The target is the flagellar protein FlbT from Hyphomicrobiales: MPLKLELKAGERVLLGDLVIVNQGGRTRLCIEGDAPVLRERDMMAPEAANSLPKRLYLAMQSMYLSRDASRFLPEIARLTREIVDAEPGFRPFVEAIERQLHSGQLYRAMREVQRLILHDVDTSLAKAS

The starting design is a 63-residue minibinder: MPEVDLDDLTDDELAEDLDARNPEINETLREGFAGKDGMRLSEAVAEAEASGAEERVARRHRQ

The two are predicted to dock like this:
């Protein structure tokens, strides 16, 4: 099955070792083959990973792109434990992430981490106010 | 950091298709958790590491 995805104006997508740049307005692509695909909006830069949930996202992203579970799964497991130890209130988010991993749905697990990151940011802003 | 887009969060077809592009990783995850429903990820990984060590010892013993 070809992969269909939408790109915003100017957005990039990583396709295997290649970067494709949308030089026009919002468009839809149909990508055939089995190379890993991440949109620019799906990517975490290493220097931006300054929290435990963001470090978890980066580790999962690395596993997704490299297709190497033995290298990254131990780090991912450690981070899920550390997140709950540091913030017990994050346990429901971590359980949702683990459910997706158990079902063999790595990209969906990454989306659950994005929800945790958003929650962590919102919690931090509320404390500051 | 990836920006959360509400359209992206509701697009289950895209997420399924992106997961289908990593079939070997996703199979490894399903196999690693077979029979381990409800187990924390850290526990499942620790069990897998212990089982691998036992298997390597058994292999050397047969040689």
């Amino acid at each position: 099955m070809p992969l269909k995805l939408e790109l915003k104006a100017g957005e990039r997508v990583l396709l295997g070792d290649l970067v494709i740049v949308n030089q026009g307005g919002r468009t839809r692509l149909c990508i055939e083959g089995d190379a890993p695909v991440l949109r620019e909006r799906d990517m975490m830069a290493p220097e931006a990973a300054n929290s435990l949930p963001k470090r978890l996202y980066l580790a999962m992203q690395s596993m997704y792109l490299s297709r190497d579970a033995s290298r990254f799964l131990p780090e991912i497991a450690r981070l899920t434990r550390e997140i709950v130890d540091a913030e017990p209130g994050f346990r429901p988010f971590v359980e949702a992430i683990e459910r997706q991993l158990h079902s063999g749905q790595l990209y969906r697990a990454m989306r659950e981490v994005q929800r945790l990151i958003l929650h962590d940011v919102d919690t931090s802003l509320a404390k500051a106010s | 950091m990836p920006e959360v887009d509400l359209d992206d969060l509701t697009d289950d077809e895209l997420a399924e298709d992106l997961d289908a592009r990593n079939p070997e990783i996703n199979e490894t995850l399903r196999e690693g958790f077979a029979g381990k429903d409800g187990m924390r990820l850290s526990e499942a990984v620790a069990e897998a590491e212990a089982s691998g060590a036992e298997e390597r010892v058994a292999r050397r013993h047969r040689q």

The site has three parts. The binder's N-terminal loop and first helix meet target strands carrying L3, V37 and R39, along with nearby Y64 and Y107. In the middle, binder D19 and N26 hydrogen-bond to the target backbone between G104 and R108. Beyond them, the second and third helices cover target L73, I76 and A77.

All structures and effects on binding here come from computation, not experiment. Each variant is made from the best design so far, the parent, and compared with it. Edits always name binder residues.

## Variant 1: R21H, R30L

Binder R21 touches target L3, D34 and V37 and hydrogen-bonds to the G33 and A35 backbone, while binder R30 lies against target S103 and G104. The variant ranks level with the parent, which stays. H21 finds backbone hydrogen bonds at target M1 and G33, and L30 still meets target S103, so new contacts may offset lost ones.

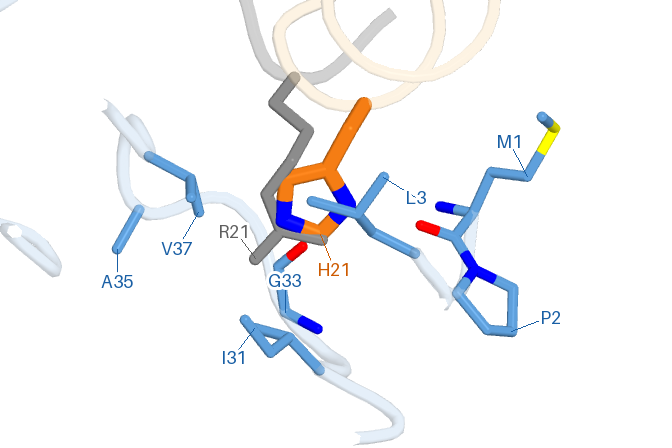
R21H near target M1, L3 and G33, with the old side chain gray, the new one orange and target residues blue. Here and below, any dashes link polar atoms that lie close in one sampled model; a bond that most other predictions lack is treated as absent in the text.

## Variant 2: A15K, N26Y, R30L, E49I

A15 sits against target Y107 and R108, N26 and R30 hydrogen-bond to the backbone around target G104, and E49 grazes target P74. The result is a predicted loss. No reliable pose emerges. Crowding at binder position 15 or lost hydrogen bonds at 26 could be responsible, but neither is isolated.

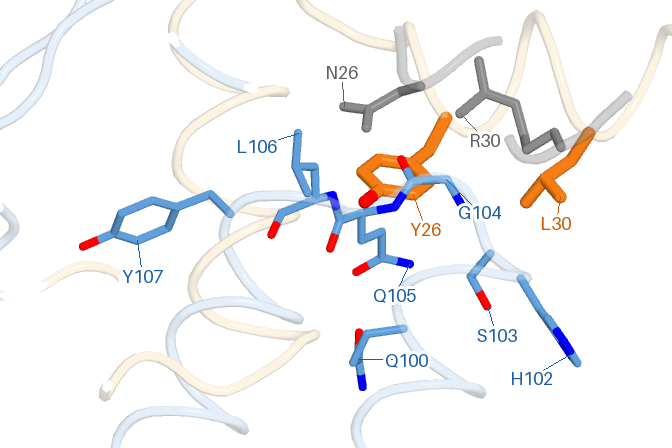
N26Y and R30L laid onto the parent's pose, near target S103, G104 and L106.

## Variant 3: L29Y, L41K

In the second helix, L29 contacts target L73 and G104. In the third, L41 rests on target I76, A77 and E98. Replacing both is predicted to impair binding. The pose is uncertain, but a bulky phenol and a charged amine may suit these largely nonpolar surfaces poorly.

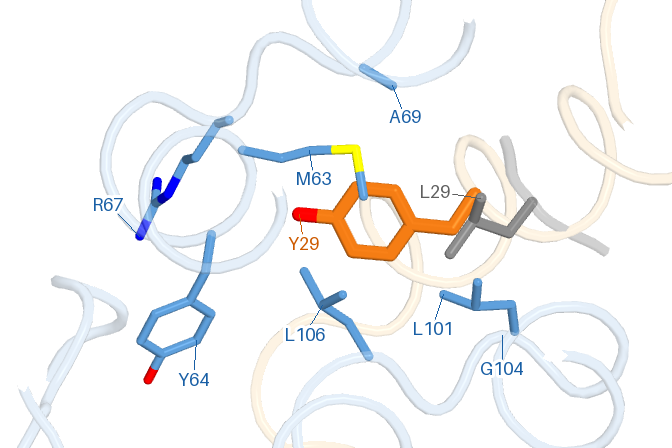
L29Y among target M63, Y64, L101 and L106.

## Variant 4: R21F, N26R, F33L, R40D

R21 and N26 hydrogen-bond to target backbone, F33 leans on target H102, and R40 forms a salt bridge with target E98. Predicted binding is about unchanged, and the edits are dropped. In a shifted pose, F21 spreads over target L3 and I31 to A35, and L33 reaches target L73 and L101. That packing may balance the lost hydrogen bonds and the like charges of D40 and target E98.

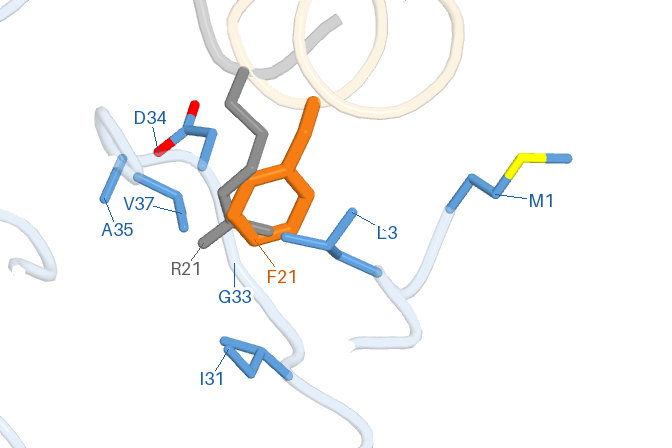
R21F beside target L3, I31, D34 and V37.

## Variant 5: L41E

This edit replaces only the leucine facing target I76, A77 and E98. The variant ranks worse. It cannot be placed reliably, but glutamate would probably pay to shed water against a nonpolar patch while also being repelled by target E98.

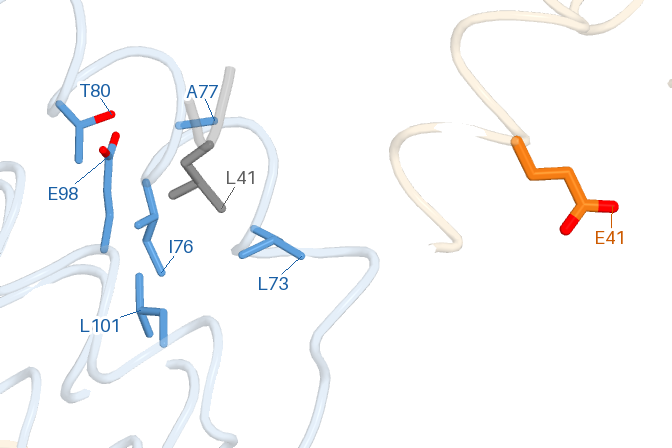
L41E laid onto the parent's pose, near target I76, A77 and E98.

## Variant 6: R40P

R40, in the loop before the third helix, pairs with target E98 but also lies near the positive target R91. Proline brings a predicted gain, and this variant becomes the parent. P40 only skims target E98. Relief of repulsion or a stiffer loop beside binder L41 may outweigh the missing salt bridge. The earlier R40D, tried with other edits, merely traded one repulsion for another.

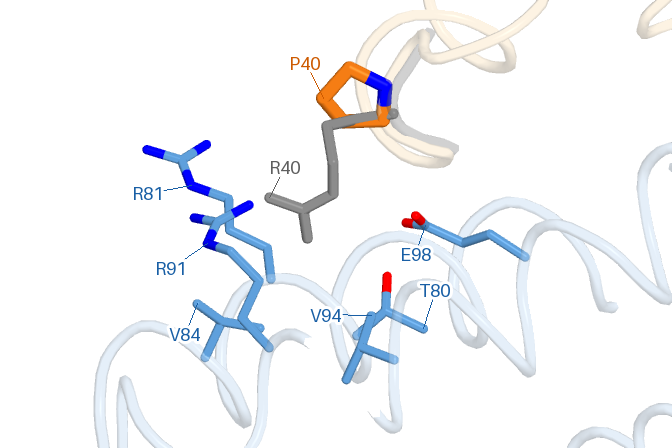
R40P near target R91, V94 and E98.

## Variant 7: L18Q, P23A, S42T, E54L

L18 contacts target L3, V37 and Y107, and S42 touches target A77. Binder P23 and E54 have no steady partners. The ranking hardly moves, so the parent stays. As the pose shifts, Q18 hydrogen-bonds to target Y64, T42 reaches target R81, and L54 meets target L73. Hydrogen bonds lost at target R108 may cancel these additions.

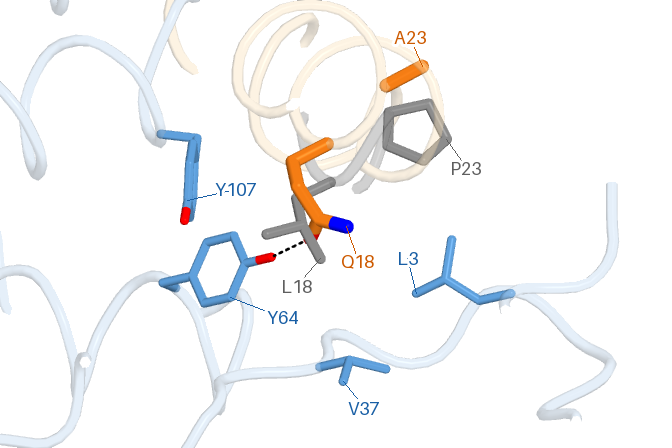
L18Q and P23A, with target L3, V37, Y64 and Y107.

## Variant 8: E16S

E16, in the first helix, only brushes target R108. Serine is neutral by the score and is not kept. It forms a hydrogen bond to that arginine, perhaps worth little more than the bonds to water it replaces.

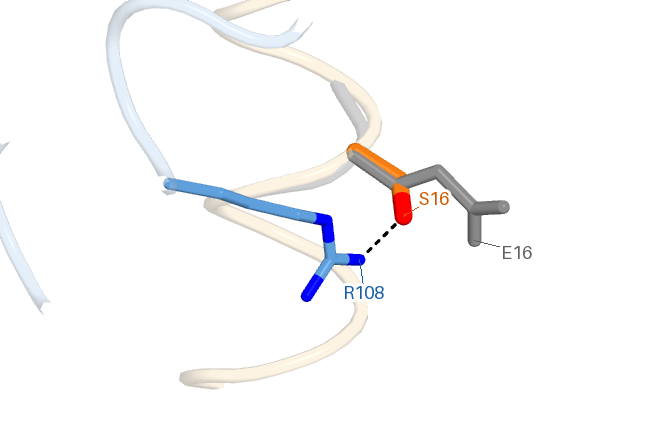
E16S beside target R108.

## Variant 9: D17L, L18Q, D37E, E54L

D17 grazes target L3, L18 lies against target L3, V37 and Y107, and D37 hydrogen-bonds to target H102. Binder E54 makes no lasting contact. Together the edits give a large predicted gain and a new parent.

The pose shifts. Q18 hydrogen-bonds to target Y64 and the V37 backbone, L54 meets target L73, and binder L17 and E37 make only light contact. Binder V4 also pairs its backbone with target P2. Since variant 7 included L18Q and E54L without a gain, the benefit seems to depend on the combination, perhaps through better seating of the binder's N-terminus.

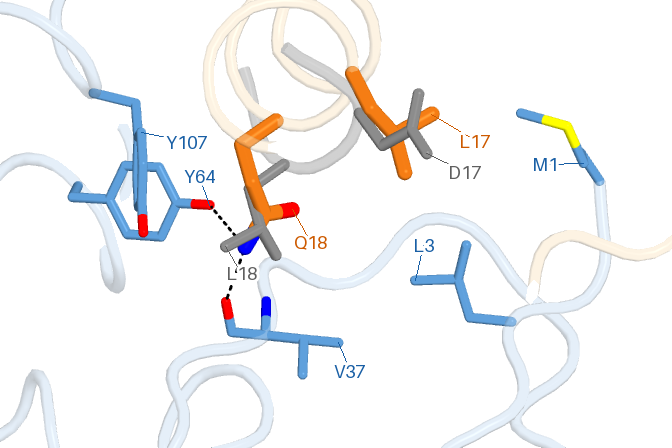
L18Q and D17L near target M1, L3, V37 and Y64.

## Variant 10: L6E

L6, in the N-terminal loop, nestles against target L3 and L5 and pairs its backbone with target K4. The edit is expected to hurt. E6 keeps that pairing and gains a salt bridge with target R39, but the leucine contacts vanish and binder V4 loses target M1 and P2. Nonpolar packing probably anchors this segment better than the charge pair does.

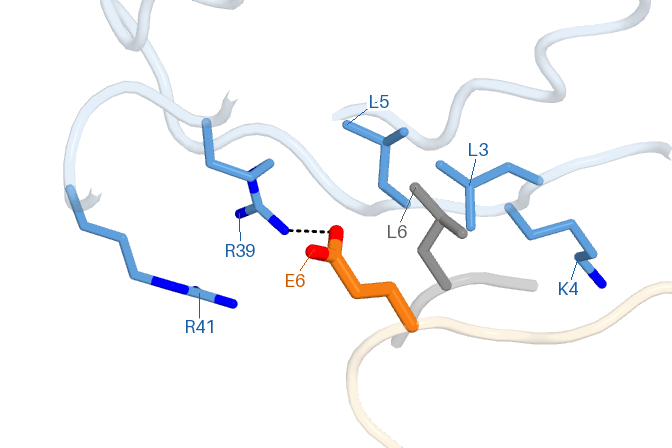
L6E among target L3, K4, L5 and R39.

## Variant 11: G32L, R62N

G32, in the second helix, has no steady partner, while R62, in the fourth, forms a salt bridge with target D68. This variant is far superior by the score and becomes the parent. Direct contacts explain little: L32 just reaches target L73, and N62 has no stable contact. Leucine may steady the helix better than glycine, and nearby binder R30 regains contacts at target S103 and G104, but neither edit is tested alone.

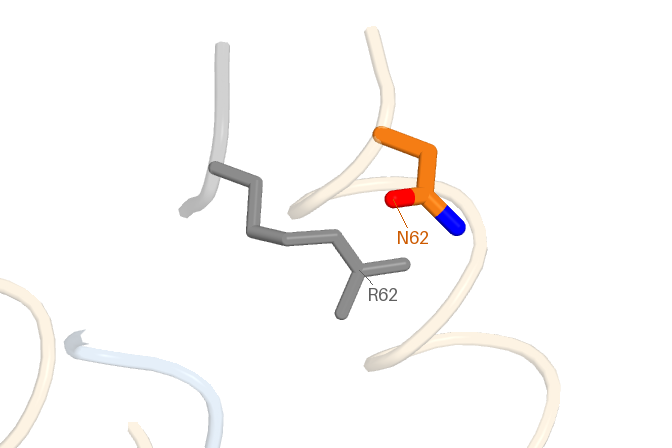
R62N with the old binder laid onto the new pose, and no target residue close enough to draw.

## Variant 12: A15G, L54V

A15 contacts target Y107 and R108, and L54 now rests on target S70 and P74. Shrinking both leaves the ranking about the same and the parent in place. G15 keeps only slight contact and V54 loses target P74. A new backbone hydrogen bond from binder M39 to target H102 may help compensate.

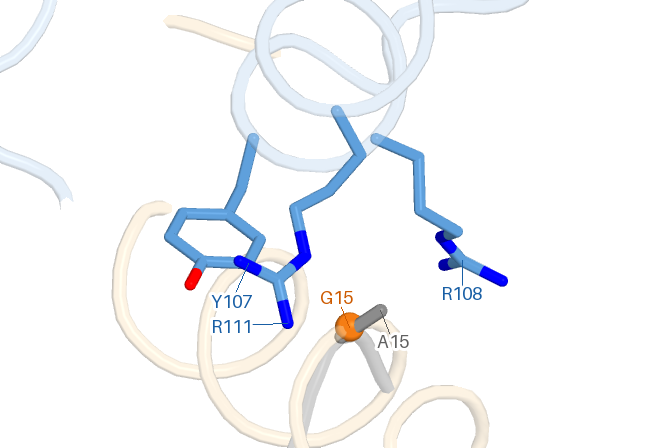
A15G near target Y107, R108 and R111.

## Variant 13: L29F, E37I

L29 touches target L73, and E37 skims target H102. The pair ranks worse than the parent. F29 reaches further, adding target M63, L101, G104 and L106, while I37 stays peripheral and binder R30 loses its hydrogen bond to target G104. The ring may be too bulky, which would also fit L29Y, though both substitutions come with another edit.

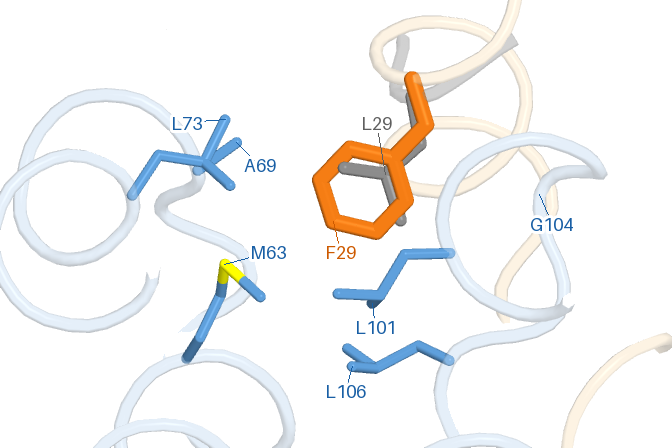
L29F among target M63, L73, L101 and L106.

## Variant 14: D12L

D12 makes only glancing contact with target R108 in this parent. No real change in binding is predicted, and the edit is left behind. L12 finds no steady partner, suggesting that this side chain contributes little.

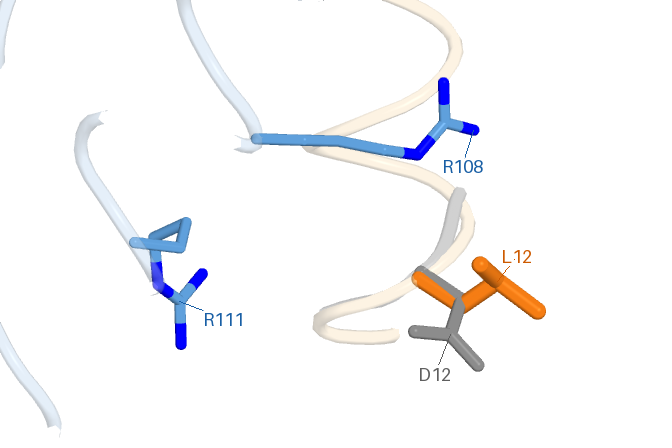
D12L near target R108 and R111.

## Variant 15: L14P

L14, within the first helix, lightly touches target R41 and Y107. Proline here is predicted to impair binding. P14 makes no lasting contact, and binder E3 loses target P2 and K4. Proline lacks the amide hydrogen a helix needs, so it may distort this one and unsettle the preceding loop.

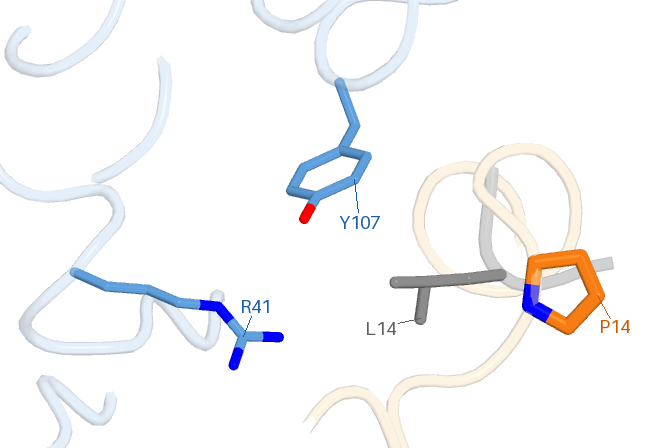
L14P near target R41 and Y107.

## Variant 16: V4E, L41F, L54A, H61R

V4 touches target M1 and pairs with the P2 and K4 backbone. Binder L41 sits among target I76, A77, E98 and L101. In the fourth helix, L54 meets target S70 and P74, and H61 meets target R67 and D68. The predicted loss is large.

E4 preserves valine's contacts. F41 keeps its neighbours but loses the backbone hydrogen bond to target E98, while binder A54 and R61 both disengage. A poorly fitting ring and a loosened fourth helix may share the blame.

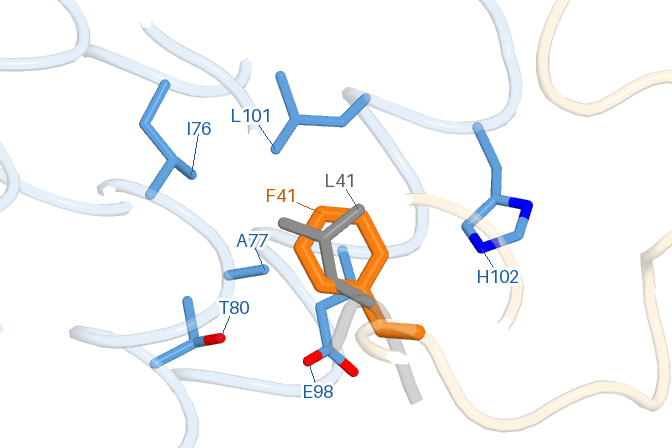
L41F among target I76, A77, E98 and L101.

## Variant 17: V4P

V4 lies against target M1, with backbone hydrogen bonds to target P2 and K4. The variant roughly ties with the parent, which is retained. P4 loses the bond to target P2, as expected without an amide hydrogen, but added contact with target L3 may make up for it.

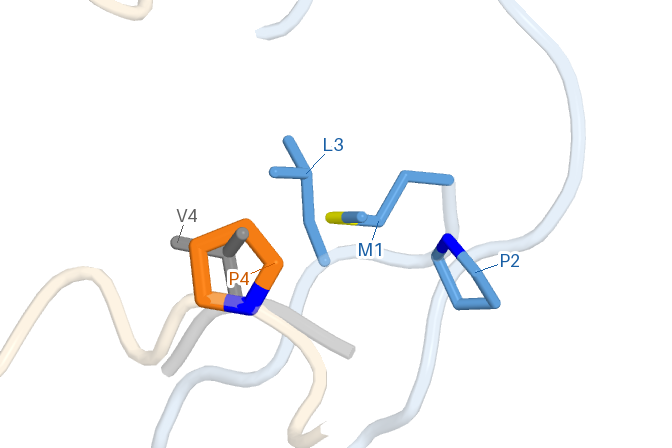
V4P beside target M1, P2 and L3.

## Variant 18: L6P, A15I, L29R, L41E

L6 contacts target L3 and L5, A15 target Y107 and R108, L29 target L73, and L41 the patch around target I76. The variant is far inferior by the score. With no dependable pose, the cause is uncertain. L41E already ranks worse alone, and disturbing the other nonpolar contacts probably adds to the damage.

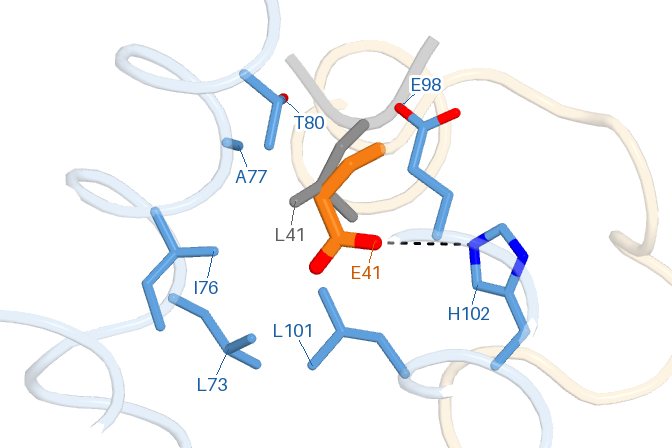
L41E near target I76, A77, E98 and L101.

## What FlbT wants from a binder

The best design is variant 11, carrying D17L, L18Q, G32L, D37E, R40P, E54L and R62N. It ranks far better than the start, and its interface is predicted with confidence.

Its sequence is: MPEVDLDDLTDDELAELQDARNPEINETLRELFAGKEGMPLSEAVAEAEASGALERVARRHNQ

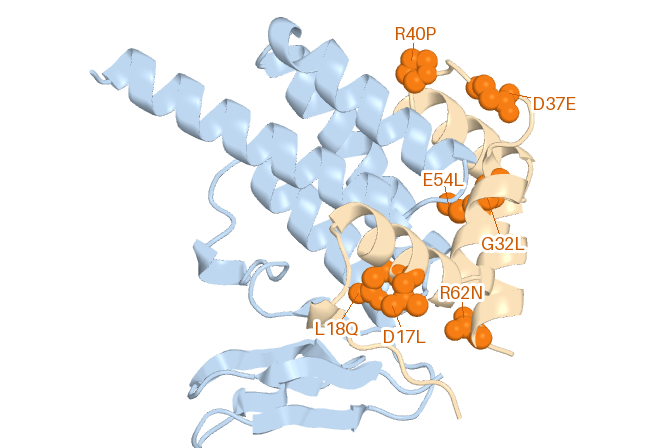
The final complex, with the target pale blue, the binder pale orange and side chains that differ from the start as orange spheres.

The predictions favor nonpolar anchors at both ends of the site: binder L6 against target L3 and L5, and binder L41 against target I76, A77 and L101. Glutamate alone at either position ranks worse. Between them, target L73 is covered by binder L29, F33 and V45. Leucine looks safest at binder position 29, although aromatic and charged replacements appear only alongside other edits.

The middle of the modelled interface calls for hydrogen-bonding side chains. Binder Q18 and N22 engage target Y64, while binder D19, N26 and R30 address the target backbone from S103 to R108. These roles rest on the modelled contacts rather than on single edits.

The predictions also favor proline at binder loop position 40, and G32L together with R62N, possibly for their effects on the binder's shape. They tolerate the changes tried at positions 4, 12 and 16. They argue against proline within the first helix, charge on the nonpolar anchors, and assuming that an added contact will improve a design.